Minibinder mutations against a CHRD domain-containing protein from Cytophagales

Target sequence: MQKSLKKFTVLVIAALATVGMQSCEIEGPDQDDIVKYQATINSQNTVPRSTSSAQGSASLEYNKTTRMLTYNVTYQGLVPTAGHIHKAQPAWETGPVVIPFNNVGTSPITGSMQLDNELETLLRLGNLYINLHTAQYPAGEIRGQVLPVPINEP

Starting binder, 84 residues: MLKEIERLVNEIQYQPLSDEEIDKKARKIEELYKKVYEAYKKRGDETNMEHIAVVAFNKRGSLVKIAGEGYAERAINLVREMEQ

This is the structural model for those sequences.
């Protein structure tokens, strides 16, 4: 049973997230409030698993002051019919669309959205994922979790 | 350490590995995440402590999907041992 490990892991992440939430949005906008995220987008995380060899990646920036998320999604090896950011809890499951993409047939896919408190929390905790859909894989051909980029590697 | 972690994850994802090879690589991945976390902690870098914890938690979930429930139990137990 996974209960004890889940409790410990959830407690650690929740404690870190709570501290972060308490300190944000005090100052006006500047570059020190930008948090960088990335996604590696492939078939390994799709549900159900696709057999596609297509690949993608995303670079995202979140401005904690303006609450603006901007994204740049690239892909090759597929022709998407739809693309979205979804939420999922836990992060490896599936969940509803929270940000639909426009113009998905042209790489790169770009856009922005101002996040509410729920989406900001989900972003910070790694509970958002990018999913690119095709006619062959309507549930998703390639998927990638939106994760923070650690810097100053020790 | 982060580059080594990514290399090991890619090996699990893309190579036809035996169950024991997957388990060994998963153990190494969790050891490396713990080392990175502790290095940030030693520097007082709370932002990157949070970031690496989120990354590690998500990568564990991805490895569970690849290794199945039996290996999910082992991978989860390794993380628990490291977090204590």
């Amino acid at each position: 049973m996974q209960k004890s490990l889940k409790k410990f892991t959830v407690l650690v992440i929740a404690a870190l997230a709570t501290v972060g939430m308490q300190s944000c949005e005090i100052e006006g906008p500047d570059q020190d409030d930008i948090v960088k995220y990335q996604a590696t987008i492939n078939s390994q995380n799709t549900v159900p698993r696709s057999t596609s060899s297509a690949q993608g990646s995303a670079s995202l920036e979140y401005n904690k002051t303006t609450r603006m998320l901007t994204y740049n999604v690239t892909y090759q090896g597929l022709v998407p019919t739809a693309g979205h950011i979804h939420k999922a809890q836990p992060a490896w499951e599936t969940g509803p669309v929270v940000i639909p993409f426009n113009n998905v047939g042209t790489s790169p896919i770009t856009g922005s959205m101002q996040l509410d408190n729920e989406l900001e929390t989900l972003l910070r905790l790694g509970n958002l994922y990018i999913n690119l859909h095709t006619a062959q894989y309507p549930a998703g051909e390639i998927r990638g979790q939106v994760l923070p980029v650690p810097i100053n590697e020790p | 350490m982060l580059k080594e972690i990514e290399r090991l994850v890619n090996e699990i994802q893309y190579q036809p590995l035996s169950d024991e090879e997957i388990d060994k690589k998963a153990r190494k991945i969790e050891e490396l995440y713990k080392k990175v976390y502790e290095a940030y902690k030693k520097r007082g870098d709370e932002t990157n402590m949070e970031h690496i914890a989120v990354v590690a938690f998500n990568k564990r979930g991805s490895l569970v999907k690849i290794a199945g429930e039996g290996y999910a139990e082992r991978a989860i137990n390794l993380v628990r041992e490291m977090e204590q």

The site included the target's C-terminal tail, from Leu147 to Pro154, which lay against the binder's first three helices. Binder helix 3 also reached target Arg124, Leu125 and Trp92. Binder helix 1 met target Asn42 and Gln44, while helix 4 touched the target's N-terminal helix. None of these binders was made or assayed, so all structures and binding effects are computed predictions.

Step 1 combined Gln15→Glu, Glu46→Lys and Lys65→His in the starting design. Only Lys65, in helix 3, had a steady contact, a hydrogen bond to the backbone of target Asn45. The trio was a large predicted loss for binding. The variant could not be placed reliably on the target, and with three charges altered at once, the cause was unclear.

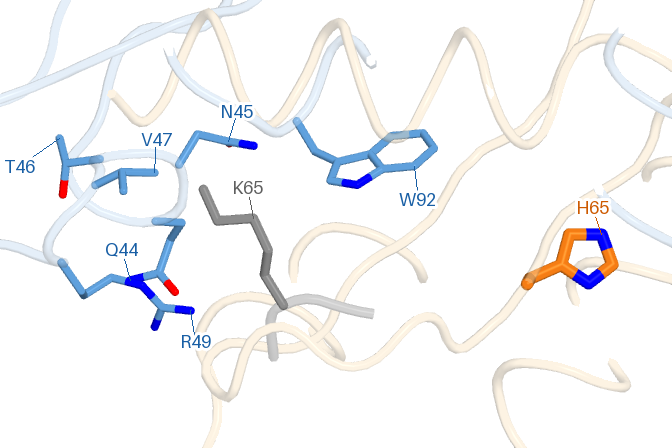
Lys65→His near target Asn45 and Trp92, with the old side chain gray, the new one orange and target residues blue. Dashes in these pictures mark polar contacts in a single prediction; only those that persist from model to model count as bonds in the text.

Step 2 paired Lys65→His with His51→Phe, also in helix 3, where the histidine had rested on target Pro148. The computed verdict was greatly reduced binding. Again no dependable pose emerged. Suspicion fell on the shared mutation, His65, which is shorter than lysine and mostly uncharged, though it had not been tried alone.

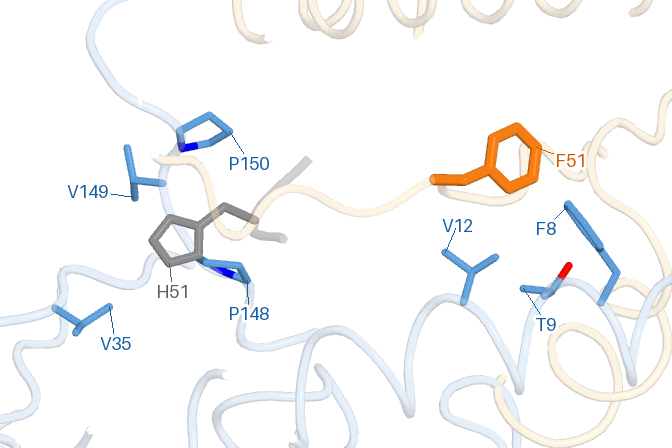
His51→Phe, laid onto the earlier pose beside target Val35, Pro148 and Pro150.

Step 3 made Phe57→Leu in helix 3, replacing a ring that touched target Thr9, Ile13 and Trp92. In a word, the prediction was better, and this became the running best. Leu57 settled against target Val12 and Leu16 as the pose shifted, although binder Tyr14 lost its hydrogen bond to target Asn42. The branched side chain may have fitted well among those aliphatic residues.

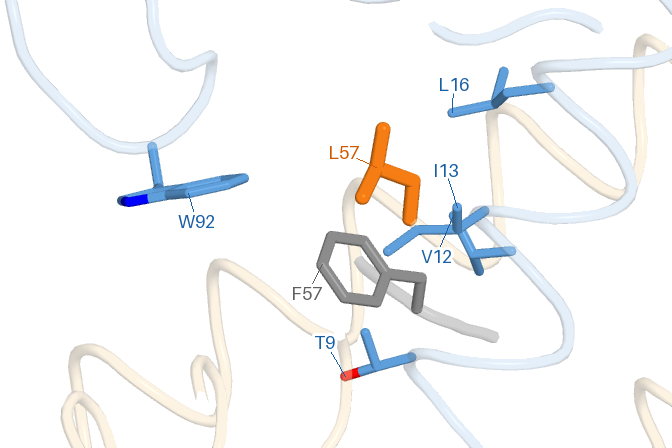
Phe57→Leu among target Thr9, Val12, Ile13, Leu16 and Trp92.

Step 4 introduced Asp19→Met in helix 2 and Val54→Tyr in helix 3. Asp19 had only grazed target Met1, whereas Val54 sat against target Leu125 and Pro148. The variant's modelled grip loosened sharply, leaving no credible pose. Tyrosine was plausibly too bulky for the valine's space, but a contribution from Met19 could not be excluded.

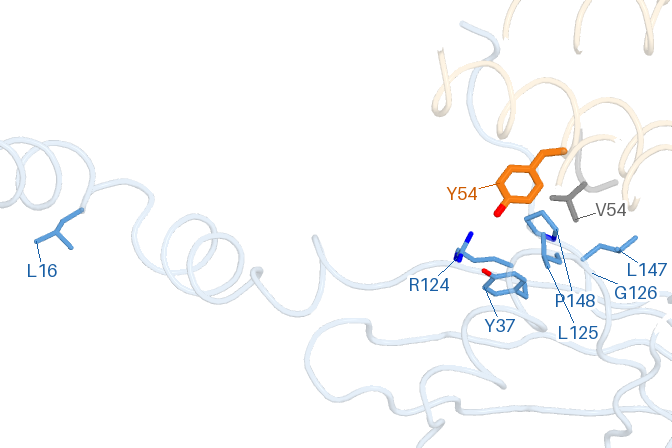
Val54→Tyr beside target Arg124, Leu125 and Pro148.

Step 5 brought together His51→Phe, Leu57→Phe and Glu83→Leu. His51 had touched target Pro148 and Pro150, Leu57 had touched target Val12 and Leu16, and Glu83, in helix 4, had no lasting partner. Under these mutations, the predicted interface became weaker. The binder took a different pose, with Phe51 brushing target Ala15 and Ala17, Phe57 making a backbone hydrogen bond to target Leu11, and Leu83 grazing that same leucine. The added hydrophobic surface may have drawn the binder toward the target's greasy N-terminal helix.

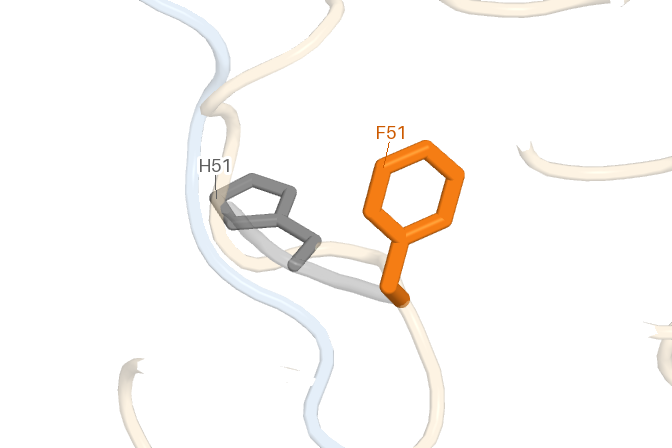
His51→Phe, with the old binder laid onto the new pose and no target residue near enough to draw.

Step 6 tried Gln13→Arg in helix 1, where the glutamine lay against target Gln44, along with Asp19→Glu at the position that skimmed target Met1. The complex was predicted to bind far less tightly than the running best. Arg13 still touched target Gln44, and Glu19 held nothing steadily. In the shifted pose, binder Tyr40 moved its hydrogen bond from the backbone of target Ile151 to that of Asn152, and binder His51 left target Pro150. This slippage along the tail may explain the loss, though it could not be assigned to either mutation.

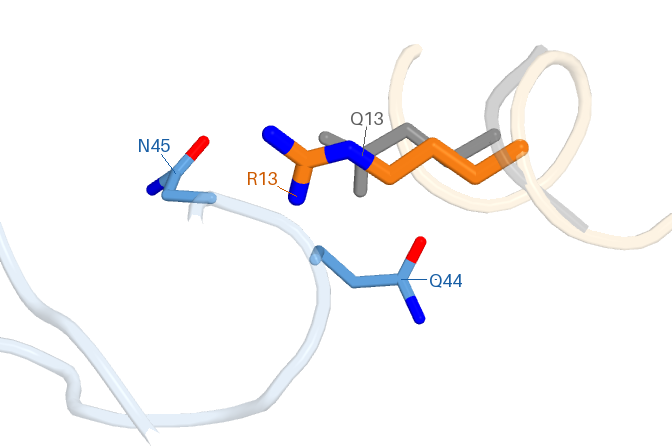
Gln13→Arg near target Gln44 and Asn45.

Step 7 tested His51→Phe alone, at the position resting on target Pro148 and Pro150. It was a computed loss for binding. Phe51 kept both prolines and added target Val35, while the pose shifted. Aromatic rings generally stack well on proline, so these contacts did not explain the decline.

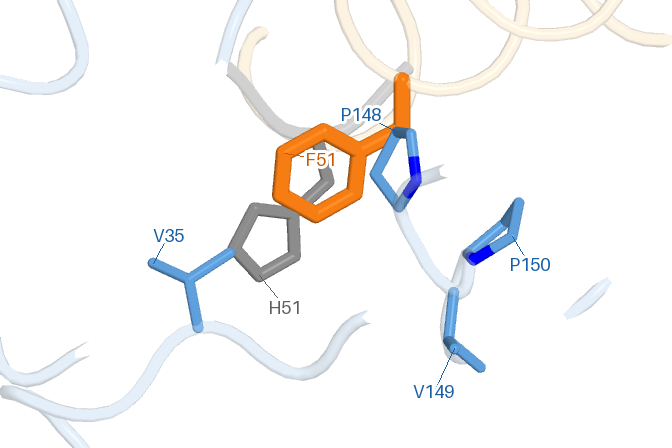
His51→Phe against target Val35, Pro148 and Pro150.

Step 8 combined Val9→Tyr, at a helix 1 position with no steady contact, and Leu57→Phe, at the position touching target Val12 and Leu16. The predicted verdict was improved binding, and both were carried forward. The pose shifted, Phe57 returned to target Thr9 and Trp92, and binder Lys65 gained packing against target Asn45. The new running best differed from the start only by Tyr9, which pointed to that residue as the source of the gain. It had no steady target contact, however, so its effect was presumably indirect.

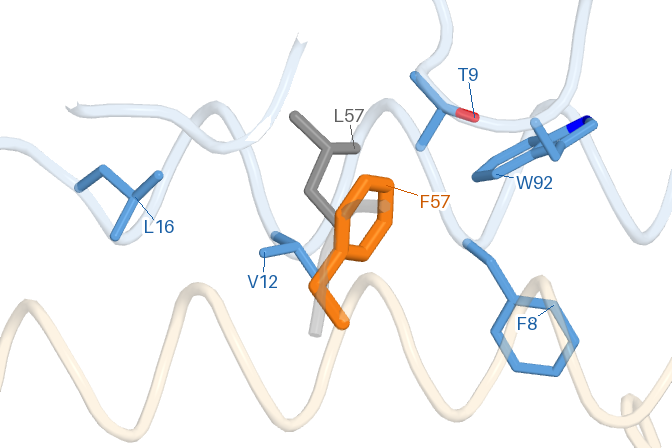
Leu57→Phe near target Thr9, Val12, Leu16 and Trp92.

Step 9 applied Glu46→Lys and Lys65→His. Glu46 had no regular partner, while Lys65 leaned on target Asn45 and hydrogen-bonded through its backbone to target Arg49. Put briefly, the prediction was much worse. Like both earlier His65 variants, this one had no reliable pose, although the charge reversal at position 46 may also have mattered.

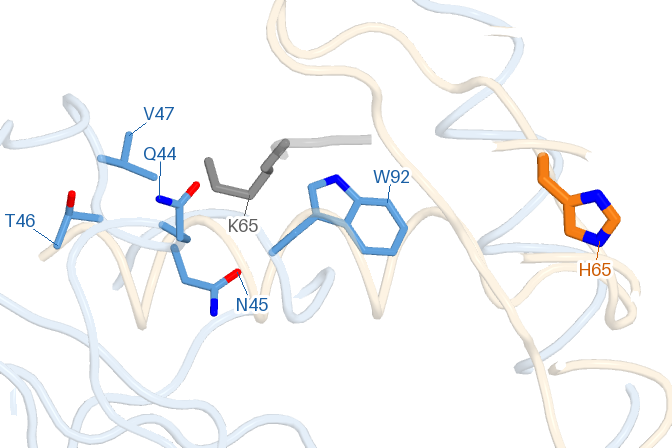
Lys65→His, laid onto the earlier pose near target Asn45, Val47 and Trp92.

Step 10 made His51→Phe alone in the Tyr9 design, where the histidine still met target Pro148 and Pro150. The computed grip loosened greatly. The binder adopted a different pose in which Phe51 had no steady contact. Exchanging the polar ring for a hydrophobic one apparently could not, by itself, hold the binder on the prolines.

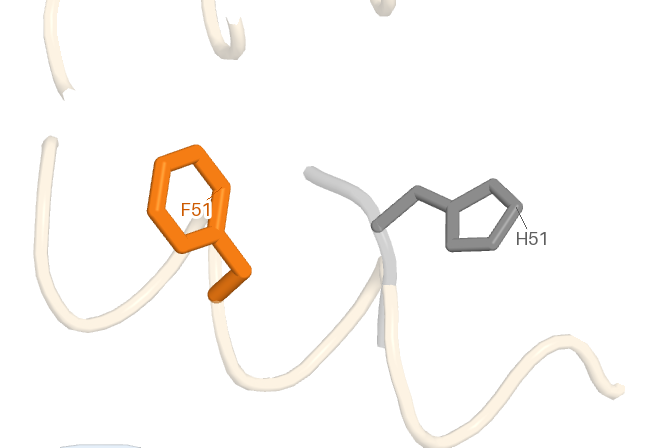
His51→Phe, with the old binder laid onto the new pose and no target residue within drawing range.

Step 11 combined His51→Phe, Arg60→Met and Glu83→Leu. His51 had lain on the two target prolines, Arg60 in helix 3 had touched target Phe8, and Glu83 had grazed target Leu11. Under this set, the modelled interface became much stronger, and all three mutations entered the running best. Phe51 covered target Val35, Pro148 and Pro150, Leu83 met target Ala15, and Met60 had no steady contact. Binder Val64 and Lys65 gained target Trp92, and Lys65 traded its packing on target Asn45 for a salt bridge to target Glu93. Binder Leu2 left target Pro150.

Comparison with step 10 showed that Met60, Leu83 or both made the difference. Removing charges near the target's hydrophobic helix may have favored a pose in which Phe51 could be useful.

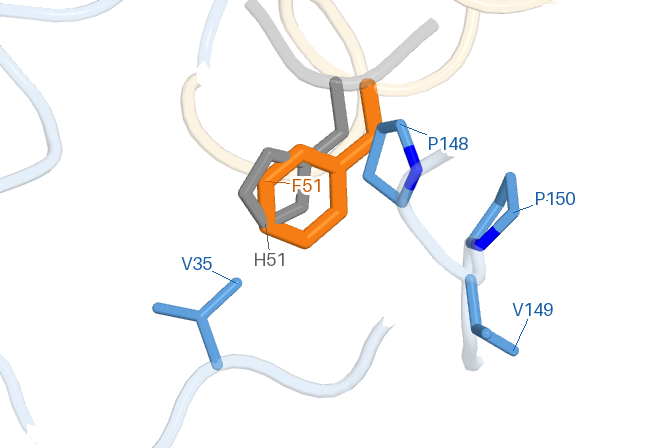
His51→Phe beside target Val35, Pro148, Val149 and Pro150.

Step 12 made Tyr37→Phe in helix 2, where the tyrosine had no steady target contact. The complex was expected to bind about as tightly as the running best, which was retained. Phe37 found no partner either, though binder Glu46 picked up target Gly20. The lost hydroxyl seemed to have contributed little.

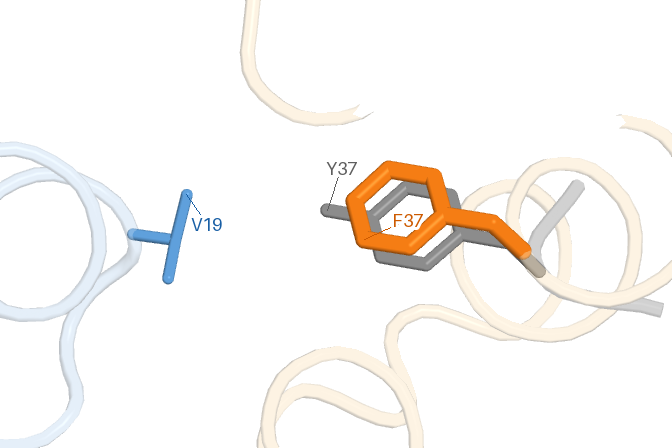
Tyr37→Phe near target Val19.

Step 13 paired Phe51→Ile with Val54→Ser. Phe51 had covered target Val35, Pro148 and Pro150, and Val54 had met target Leu125 and Pro148. The pair was a large predicted loss for binding. Ile51 kept the prolines but exchanged target Val35 for Val149, while Ser54 hydrogen-bonded to the backbone of target Arg124 and Leu125. Binder Arg43 and Asn58 also gained hydrogen bonds. These polar contacts probably failed to repay the lost hydrophobic packing, though the two mutations were not separated.

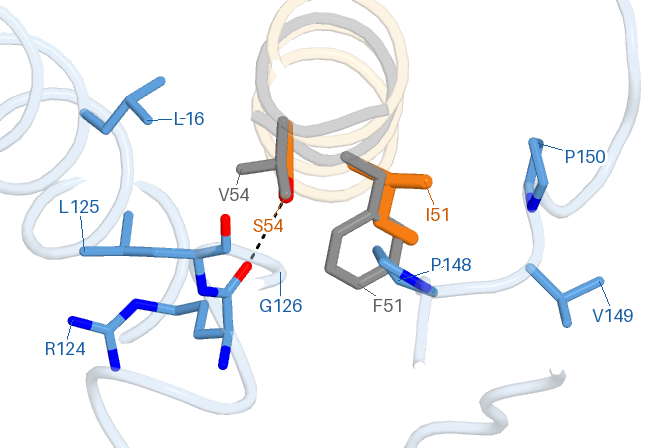
Val54→Ser and Phe51→Ile near target Arg124, Leu125, Pro148 and Pro150.

Step 14 introduced Lys3→Met in helix 1 and Tyr40→Lys in helix 2. Lys3 had skimmed target Glu153, while Tyr40 hydrogen-bonded to the backbone of target Ile151 and rested on target Pro154. The computed verdict was severely reduced binding, with no trustworthy pose. Tyr40 was the likelier cause, since flexible lysine cannot reproduce a flat ring with a fixed hydroxyl, but it was not changed alone.

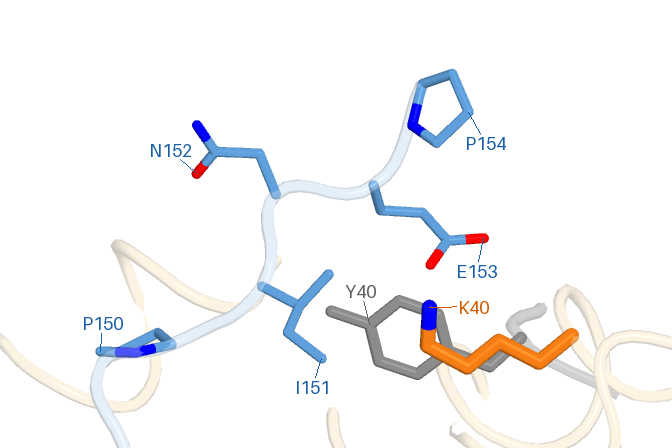
Tyr40→Lys along the target's tail, from Pro150 to Pro154.

Step 15 made Lys65→Ile, replacing a residue that touched target Trp92 and formed a salt bridge with target Glu93. In a word, the prediction was neutral, and Lys65 stayed. Ile65 lay against target Asn45, Val47, Arg49 and Trp92, with a backbone hydrogen bond to Arg49. Binder Gln13 and Tyr14 gained hydrogen bonds, while binder Asn58 lost target Gly126 and Gln145. The new contacts apparently offset the losses, so missing charge alone seemed a poor explanation for the His65 results.

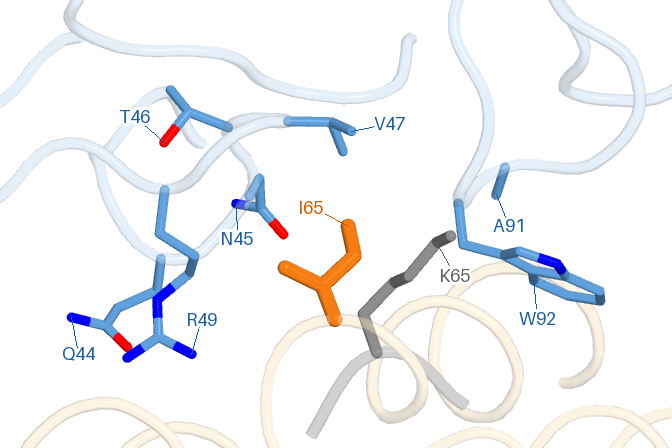
Lys65→Ile among target Asn45, Val47, Arg49 and Trp92.

Step 16 combined Gln13→His, Met49→Tyr and Ile76→Arg. Gln13 had touched target Gln44, Met49 in helix 3 had no steady partner, and Ile76 in helix 4 had sat against target Leu5 and Phe8. The predicted grip loosened, and the running best was kept. His13 still met target Gln44, but neither Tyr49 nor Arg76 held a contact, and binder Glu50 lost its salt bridge to target Arg124. That loss, or putting a charge against a hydrophobic patch, could account for the decline.

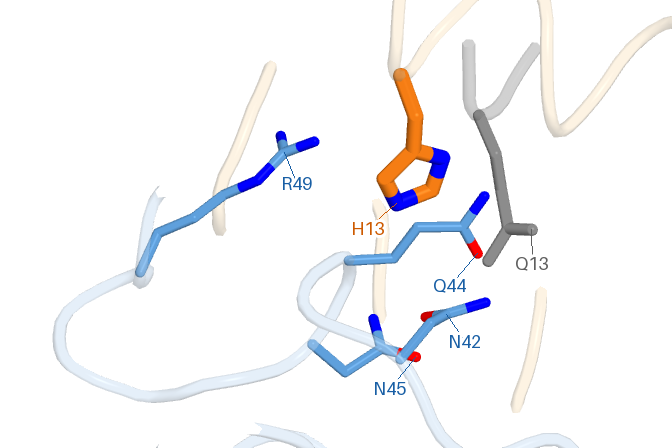
Gln13→His near target Asn42, Gln44 and Asn45.

Step 17 tried Gln13→Met, Glu50→Met and Val64→Trp, whose original residues met target Gln44, Arg124 and Trp92 respectively. Under these mutations, the computed interface became much weaker. Met13 and Trp64 kept those partners, but Met50 made no steady contact, and binder Lys65 lost target Trp92 and Glu93. Two salt bridges were gone, one removed directly and the other perhaps crowded out by the large tryptophan. No single mutation could be blamed.

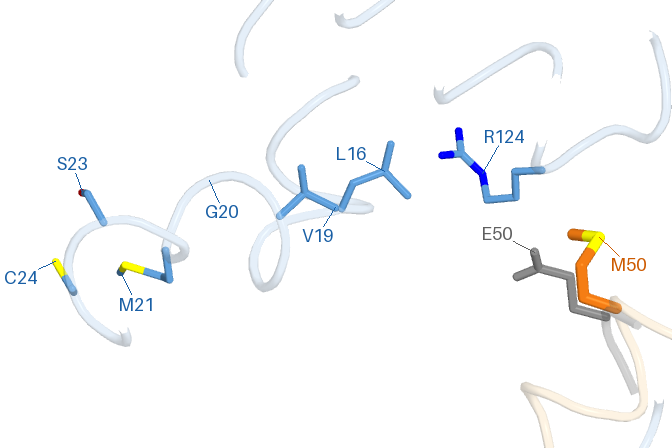
Glu50→Met near target Val19, Ser23 and Arg124.

Step 18 made Glu46→Ser in helix 3, where the glutamate lay against target Gln22 and Ser23. The complex was predicted to bind about as tightly as the running best, so Glu46 remained. Ser46 had no steady contact, suggesting that this patch added little.

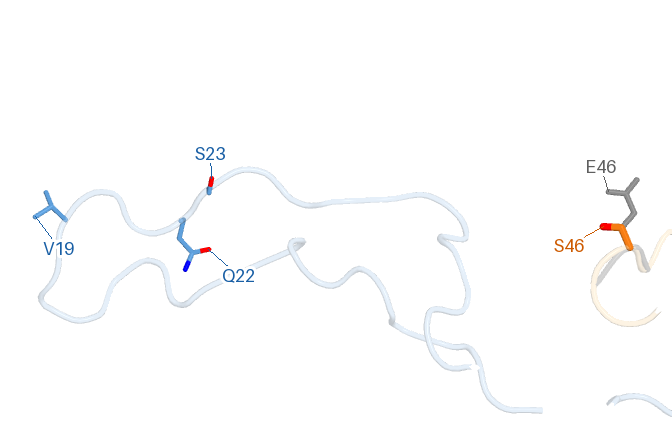
Glu46→Ser near target Val19, Gln22 and Ser23.

The overall best was the step 11 design, carrying Val9→Tyr, His51→Phe, Arg60→Met and Glu83→Leu. It had a confidently modelled interface and was predicted to bind far better than the start.

Final binder: MLKEIERLYNEIQYQPLSDEEIDKKARKIEELYKKVYEAYKKRGDETNMEFIAVVAFNKMGSLVKIAGEGYAERAINLVREMLQ

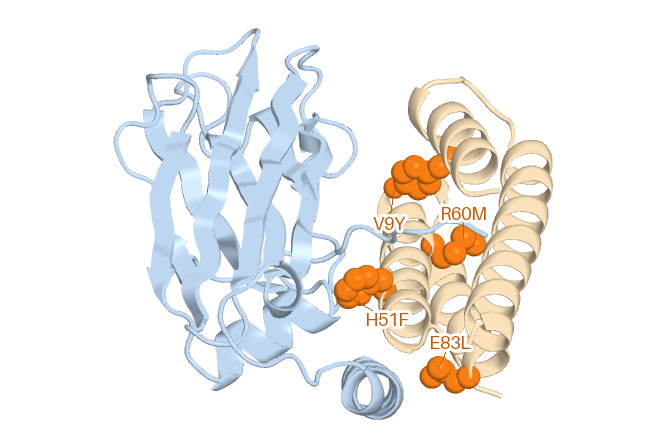
The final complex, with the target pale blue, the binder pale orange and the side chains changed from the start as orange spheres.

For this target, the predictions favored a binder that held the proline-rich tail with both packing and backbone hydrogen bonds. Binder Tyr40, Arg43 and Asn48 bonded to the backbone of target Ile151 and Asn152, while compact, hydrophobic Val54 and Val55 met target Pro148. Phenylalanine suited binder position 51 only when Met60 and Leu83 accompanied it. Acidic Glu50 paired with target Arg124. Around target Trp92, the favored design placed Phe57, a small Val64 and Lys65, for which isoleucine served about equally. Binder Ile76, Val79 and Leu83 offered aliphatic side chains to the target's N-terminal helix. Tyr9 appeared helpful without a steady contact, and positions 37 and 46 tolerated phenylalanine and serine respectively.

The predictions argued against Phe51 on its own. More tentatively, because these mutations came only in combinations, they favored avoiding histidine at binder position 65, bulky or polar residues at 54, lysine at 40, arginine at 76, tryptophan at 64, replacement of Gln13 and loss of the acid at 50.